# A nanobody against a GIY-YIG domain: aromatic rings among arginines

How do you cover a greasy surface that is bordered by positive charge? Exposed phenylalanines and isoleucines invite nonpolar partners, while the arginines beside them are costly to shield from water. That is the problem posed by this site on a GIY-YIG domain-containing protein from Candidatus Pacearchaeota.

Target sequence: MAWGRKKSGSVYFLRSTRANGAKQTYTGSTTRSVSTRLGEHKKSIGTKKSWVGRGTGVRLIGSFPSKNPRKAEATIKMRRRERFGY

Starting nanobody: QVQLQESGGGLVQAGGSLRLSCAASGRDFSYANIGWFRQAPGKEREFVAAISSSGGSTKYVDSVKGRFTISRDNSKNTVYLEMNSLKPEDTAVYYCGATYFEDLDDVVEENIFYWGQGTQVTVSS

Structure prediction before any mutation:
């Protein structure tokens, strides 16, 4: 076991429909089940409380398990930013 | 974190065969869909073939159907592209790419999270 805090979970990817109709990818992580977290995102649709909630729809397009989901999420976000310049 | 390295490229005469390998390091490989792409000089990188993370599903561009076979061995963290009946039009740098999006229709350049460095395939007439 590595030193420090360990929380297994998943990195997941959503396709969000934005208010203007555009499709965009959301990357997230969770230490709970992906289905539980997806349900929370879906319930947020139409609210102003989150980026996903400011959209009009969302669906899961992929996930993978990780022993350190926050680090894995950050790595994925950095790789996408480096590749696409965001 | 995943690093991909292609190998197996080279010079071959038309009608010949090559087998490309895409070797991965990292703990996430078995959850990734893998695609092969190719880029000829002066052209955009184009999709060639994809394989699902389990190896249970494959997809090919029409021009290589019946000639190319994609496969994977997750115990070796490796994906293969067996290329037969090669034509001069197959000349390109071949890249493997990984995505965690589950649909093989999403194995497209903009959805690739990790790319290899490429291996040159040259098919002489």
């Amino acid at each position: 076991m590595a030193w420090g805090r360990k929380k297994s979970g998943s990195v997941y990817f959503l396709r969000s429909t934005r208010a203007n109709g555009a499709k965009q990818t959301y990357t997230g992580s969770t230490t709970r089940s992906v289905s539980t977290r997806l349900g929370e995102h879906k319930k947020s649709i139409g609210t102003k409380k989150s980026w996903v909630g400011r959209g009009t729809g969302v669906r899961l397009i992929g996930s993978f398990p990780s022993k350190n989901p926050r680090k894995a999420e950050a790595t994925i976000k950095m790789r996408r930013r480096e590749r696409f310049g965001y | 974190q995943v690093q991909l390295q292609e190998s197996g490229g080279g010079l071959v005469q038309a009608g010949g065969s090559l087998r490309l390998s895409c070797a991965a390091s990292g703990r996430d490989f078995s959850y990734a869909n893998i695609g092969w792409f190719r880029q000829a000089p002066g052209k955009e990188r184009e999709f060639v073939a994809a394989i699902s993370s389990s190896g249970g599903s494959t997809k090919y561009v029409d021009s290589v159907k019946g000639r190319f076979t994609i496969s994977r061995d997750n115990s070796k963290n490796t994906v293969y592209l067996e290329m037969n009946s090669l034509k001069p039009e197959d000349t390109a740098v071949y890249y493997c790419g990984a995505t965690y999006f589950e649909d093989l229709d999403d194995v497209v350049e903009e959805n690739i999270f990790y790319w290899g460095q490429g291996t040159q395939v040259t098919v002489s007439s």

Residues are numbered sequentially along each chain, not by an antibody scheme. Every structure here is computed, and every effect reflects a model's assessment of the interface rather than a measurement.

The target's strands present F13, R15, I61, F64 and P65, and its helical part presents I76, R79, R80, R83 and F84. The nanobody approaches mainly through CDR3, with CDR1 at one edge. All mutations are in the nanobody, and each mutant is compared with the template, the best design so far.

## CDR3 on the hydrophobic patch

How does the Y100L mutant stack up against the template? Prediction: far behind it. In CDR3, Y100 rests against the target's F13, F64 and I76, whereas with leucine the model finds no convincing complex. Leucine is hydrophobic too, so the patch probably needs the breadth of a flat ring. The tyrosine stays.

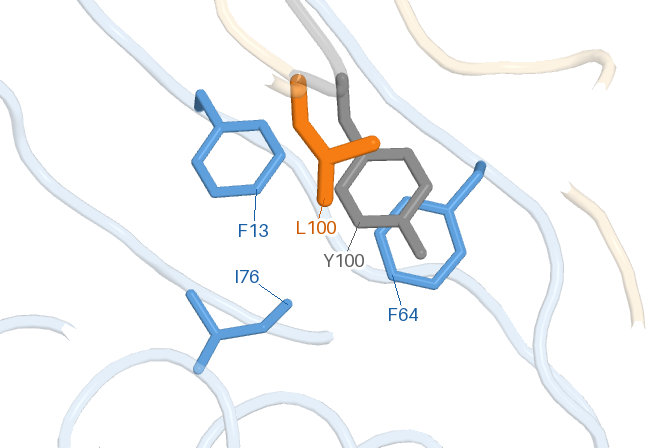
Y100L beside the target's F13, F64 and I76, with the old side chain in gray, the new one in orange and target residues in blue. Each close-up shows one of several predicted models, with close polar atoms joined by dashes; the text counts only contacts that most of the models share.

Does Y114G improve or worsen binding? Prediction: it worsens it. Y114, at the end of CDR3, lies against the target's I76 and R79, and the glycine mutant cannot be placed reliably. Glycine offers no side chain to cover them and may also loosen the loop. We keep Y114.

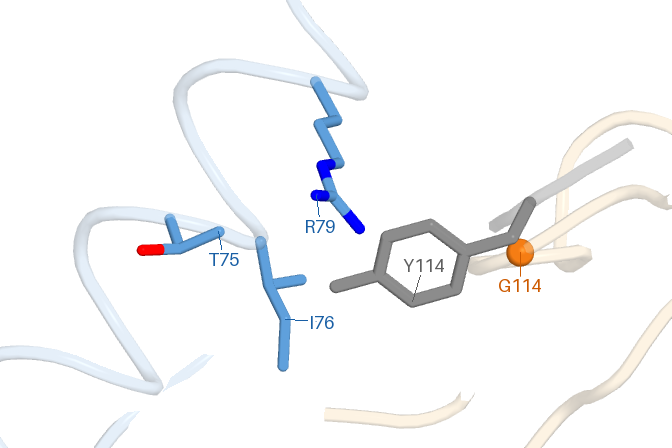
Y114G near the target's T75, I76 and R79.

Suppose we introduce Y100W. What happens to binding? Prediction: it increases. Tryptophan meets the same target residues, F13, F64 and I76, and its larger double ring plausibly covers them more fully. The gain comes even though the nanobody's E110 leaves target F84 and its W115 leaves target R83. This mutant becomes the template.

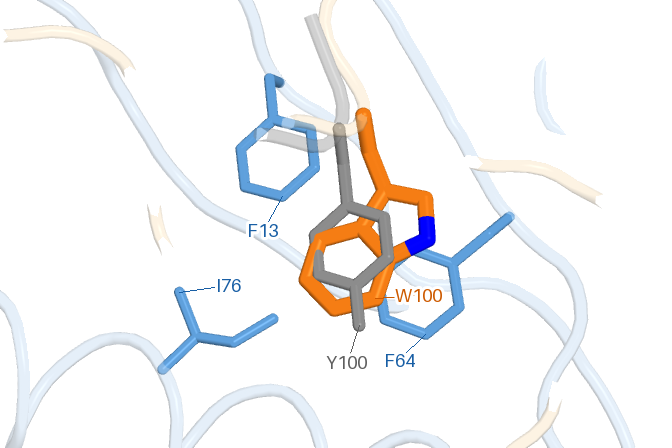
Y100W among the target's F13, F64 and I76.

Where does F101Y land relative to the template? Prediction: above it. Both rings lie against the target's F13 and I61, and the added hydroxyl has no evident partner. Farther along CDR3, E110 gains a backbone hydrogen bond to target R80. The loop may sit better, but the local contacts do not explain the gain. Y101 is carried forward.

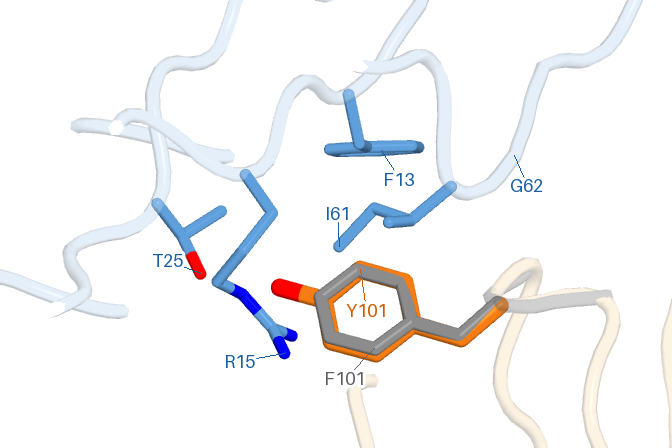
F101Y with the target's F13, R15, T25, I61 and G62.

How does Y101D compare? Prediction: it falls far behind. The ring that covered target F13 and I61 is gone, and no dependable binding pose emerges. However positive the site is overall, a short carboxylate is likely a poor partner for these nonpolar residues. Y101 remains.

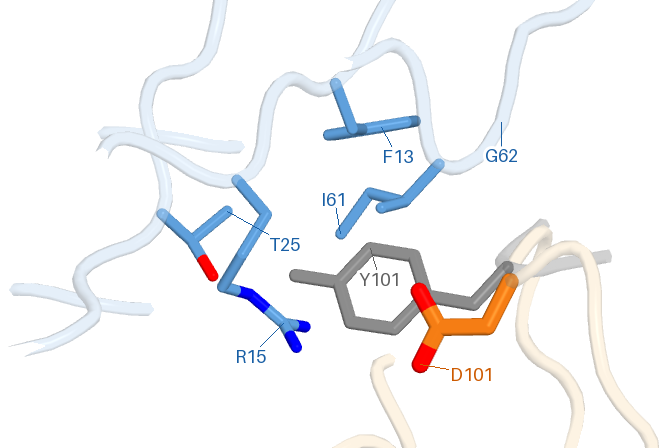
Y101D laid onto the earlier design's pose, near the target's F13, R15, T25, I61 and G62.

## The strand edge and the helix

Is E102G a help or a hindrance to binding? Prediction: a serious hindrance. E102 forms a backbone-to-backbone hydrogen bond with target I61 and nestles against I61 and G62. Glycine keeps the bond but loses the packing, and new contacts from the nanobody's Y31 to target F64 and Y101 to target T25 do not compensate. The side chain may help steady this pairing of backbones. The template stands.

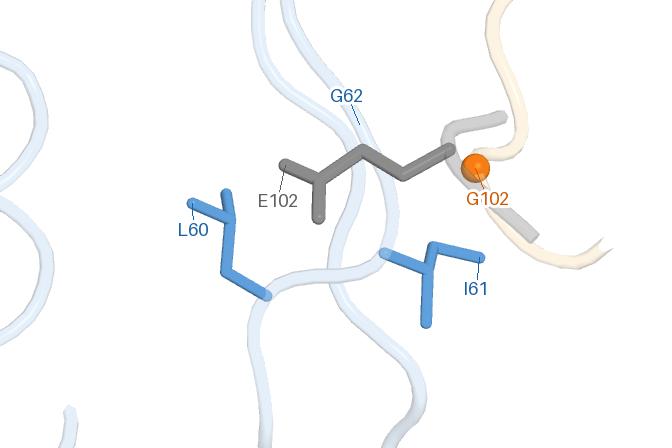
E102G alongside the target's L60, I61 and G62.

What happens to binding with Y114N? Prediction: it drops sharply. In this template Y114 leans on target R79, and with asparagine the complex becomes uncertain. A ring can lie along an arginine's long side chain, which a small amide presumably cannot match. Tyrosine is retained.

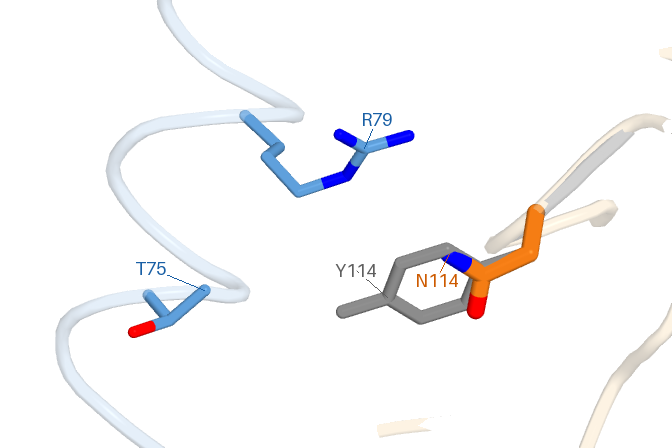
Y114N laid onto the earlier design's pose, beside the target's T75 and R79.

Where does the E110F mutant land? Prediction: above the template. Giving up a negative charge near arginines may seem costly, but E110 holds target R80 only through a backbone hydrogen bond. Phenylalanine preserves that bond and adds packing against target F84, a likely source of the gain. The nanobody's D106 also regains its salt bridge with target R15. We adopt F110.

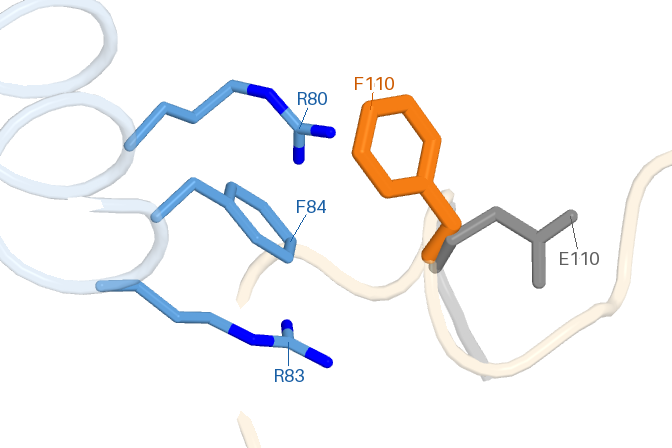
E110F next to the target's R80, R83 and F84.

## Around the target's F64 and P65

How does W100F stack up? Prediction: far behind the template. Phenylalanine still touches target F13 and F64 but no longer reaches I76. Being aromatic is apparently not enough: with tyrosine also trailing tryptophan, ring size seems to matter. W100 stays.

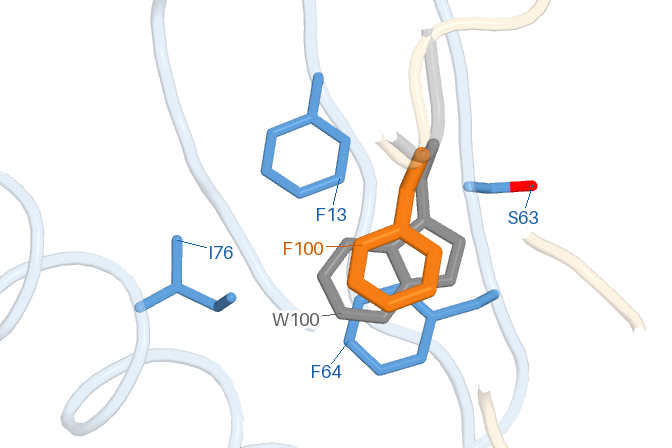
W100F with the target's F13, S63, F64 and I76.

Does Y31N/Y114S improve or worsen binding? Prediction: it worsens it greatly. Y31 in CDR1 sits on target P65, and Y114 on target R79. With small polar residues in both places, the model settles on no trustworthy arrangement. Either loss could be responsible, and neither mutation is kept.

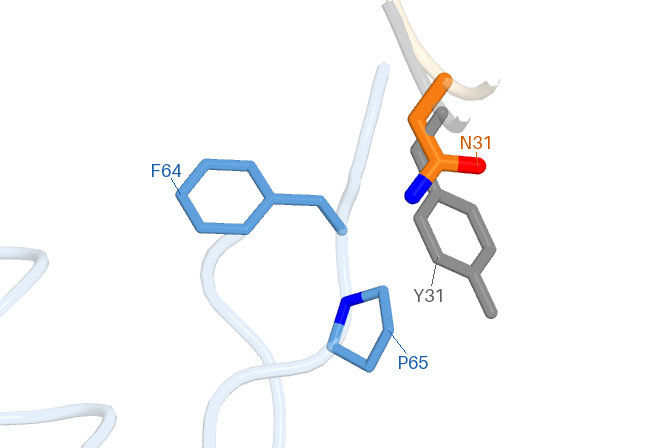
The Y31N mutation near the target's F64 and P65.

Suppose we make D28F/W100V. What follows for binding? Prediction: a steep decrease. D28 in CDR1 has no stable target contact in this template, while W100 spans target F13, F64 and I76. The double mutant has no reliable pose. Valine's small size fits the pattern at position 100, but we cannot separate its effect from that of D28F. Both are dropped.

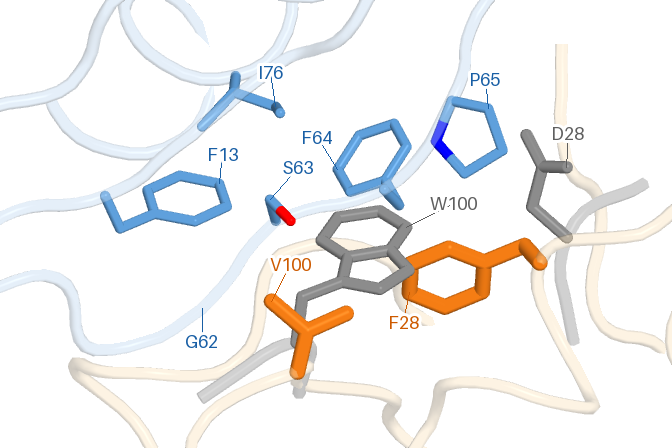
D28F/W100V with the target's F13, G62, S63, F64, P65 and I76.

Where does Y31A land? Prediction: far below the template. Alanine removes the ring that rests on target P65, and the nanobody can no longer be positioned with confidence. Aromatic faces pair well with proline rings, so this modest-looking contact may anchor CDR1. We keep Y31.

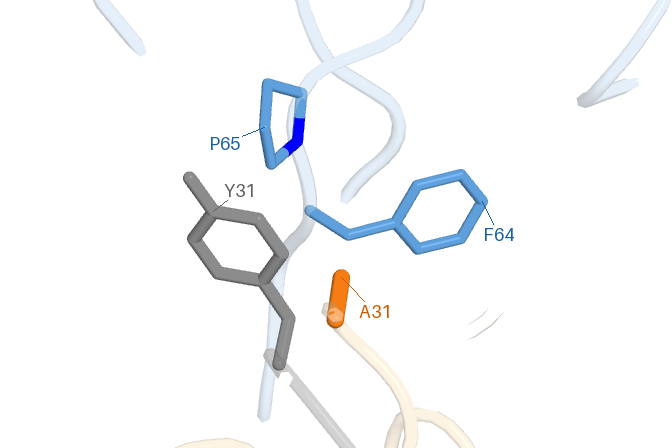
Y31A beside the target's F64 and P65.

## The rim of the site

How does F110P/I112L compare with the template? Prediction: it is behind. The backbone hydrogen bonds from position 110 to target R80 and from 112 to target R83 both survive. Proline, however, gives up the packing on target F84, and the nanobody's E102 slips off target G62. Losing the ring is a plausible cause, though I112L may contribute. The template is unchanged.

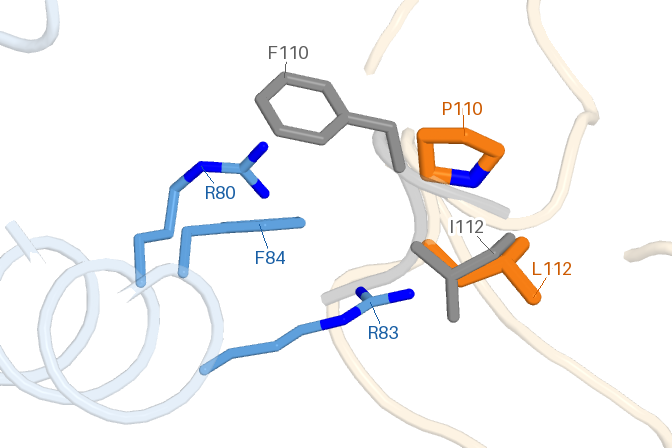
F110P/I112L near the target's R80, R83 and F84.

Is binding better or worse with N33S/E102Q? Prediction: better. Position 33 in CDR1 makes no lasting target contact as either residue. Q102 keeps the backbone bond to target I61 and the packing on G62, though it no longer packs against I61, and W100 loses touch with target I76. These contacts do not account for the gain, and neither mutation can claim it alone. Both enter the template.

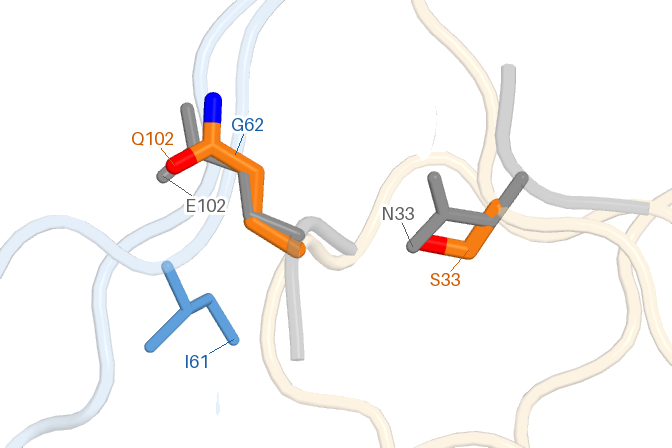
N33S/E102Q, with the target's I61 and G62 drawn.

What if we introduce R27L? Prediction: binding stays about where it is. R27 in CDR1 only grazes target F64, and leucine finds no regular partner. The nanobody's F113 gains a backbone hydrogen bond to target R79, with no clear net benefit. Position 27 appears peripheral, and the template keeps its arginine.

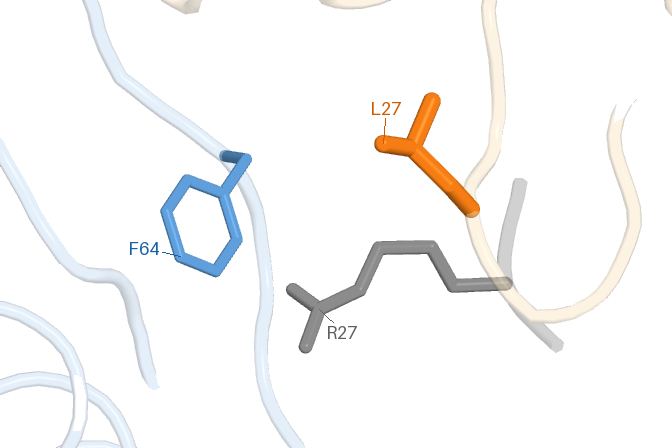
R27L near the target's F64.

Where does Y101I fall relative to the template? Prediction: far below it. Isoleucine still meets target F13 and I61, but the surroundings shift. The nanobody's D103 gains packing and a backbone bond with target I61, while Y31 leaves target F64, and E109 and F110 lose their backbone bonds to target R83 and R80. Framework R45 also approaches the like charge of target R83. A ring at 101 may be what seats the whole loop, and Y101 stays.

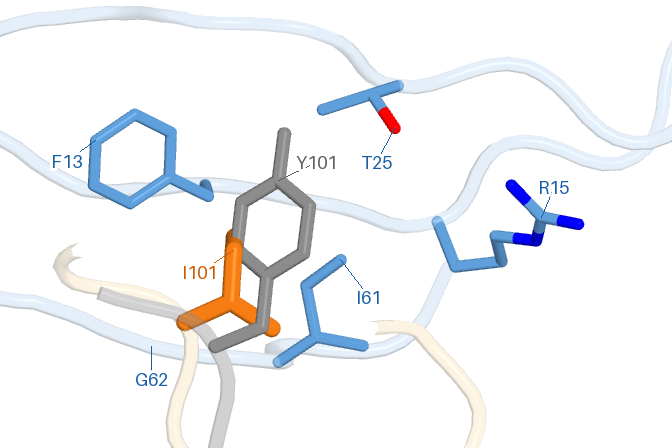
Y101I with the target's F13, R15, T25, I61 and G62.

How does D106S stack up? Prediction: far behind. D106 in CDR3 forms a salt bridge with target R15, and the neutral, shorter serine makes no steady contact. A new touch between Y101 and target T25 does not make up for it. Here the negative charge has a direct partner, which probably explains its value. D106 is retained.

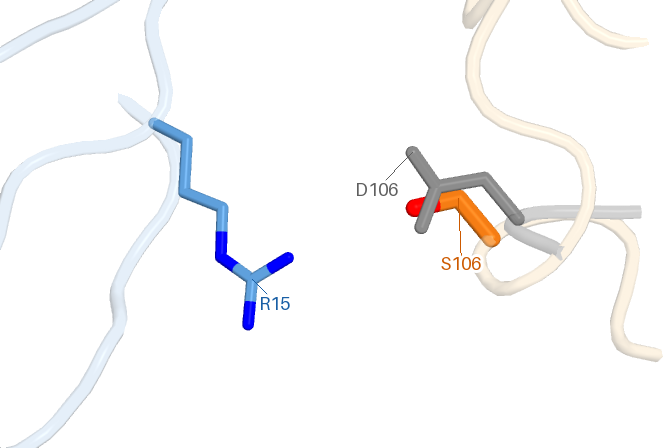
D106S beside the target's R15.

Does Q102L/I112S improve or worsen binding? Prediction: it worsens it severely. In the template, Q102 bonds to the backbone of target I61 and lies against G62, while the backbone of I112 bonds to target R83. The mutant yields no credible pose. Side chains can shape a loop even where the backbone does the bonding, but we cannot tell which mutation is at fault. Neither is adopted.

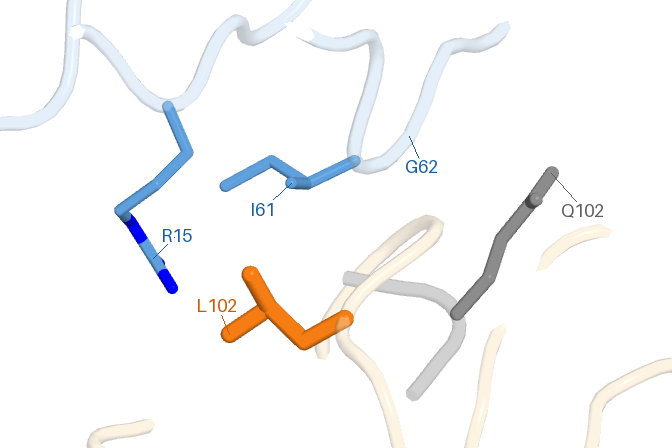
Q102L laid onto the earlier design's pose, near the target's R15, I61 and G62.

What does N111Q do to binding? Prediction: it decreases it markedly. N111 in CDR3 only brushes target R80, whereas the longer glutamine forms a hydrogen bond with it. Y101 also picks up target T25, but E109 loses its backbone bond to target R83. The new bond may come at the cost of the loop's fit along the helix. N111 stays.

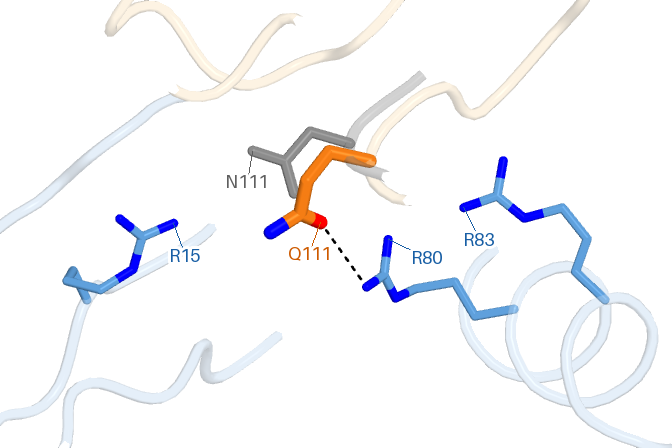
N111Q with the target's R15, R80 and R83.

## The whole interface

The best design carries N33S/Y100W/F101Y/E102Q/E110F. It is predicted to bind far better than the starting nanobody, and its interface is modelled with confidence.

Final nanobody: QVQLQESGGGLVQAGGSLRLSCAASGRDFSYASIGWFRQAPGKEREFVAAISSSGGSTKYVDSVKGRFTISRDNSKNTVYLEMNSLKPEDTAVYYCGATWYQDLDDVVEFNIFYWGQGTQVTVSS

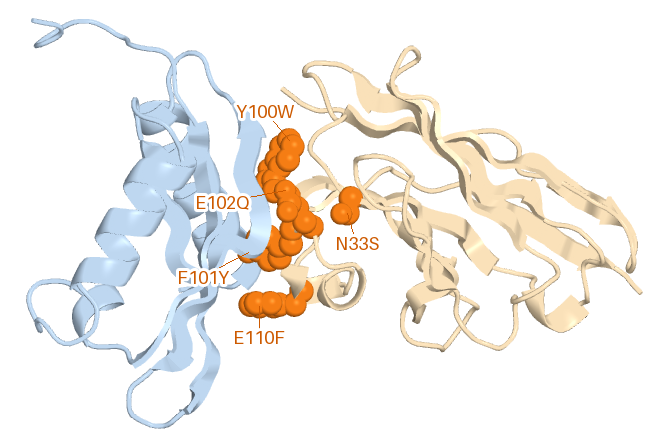
The final complex, with the target in pale blue, the nanobody in pale orange and the side chains that differ from the start as orange spheres.

So what does this target want? The predictions favor broad rings over its nonpolar surface: tryptophan at nanobody position 100 on target F13 and F64, tyrosine at 101 on F13 and I61, and phenylalanine at 110 on F84. They also favor keeping the nanobody's Y31 on target F64 and P65, and Y114 along target R79. F113 covers target F13 and I76 in the model, though no mutant tests it.

Among polar contacts, the predictions favor an aspartate at 106 facing target R15, and a long polar residue at 102, where the backbone pairs with target I61. The preferred loop also offers backbone hydrogen bonds from 109, 110 and 112 to the target's R80 and R83.

They argue against shrinking the rings or replacing them with aliphatic or small polar residues, against glycine at 102, and against lengthening N111 to glutamine. Despite the target's many arginines, negative charge is favored only selectively: it appears to pay at 106, where it forms a salt bridge, while rings fare better at 101 and 110.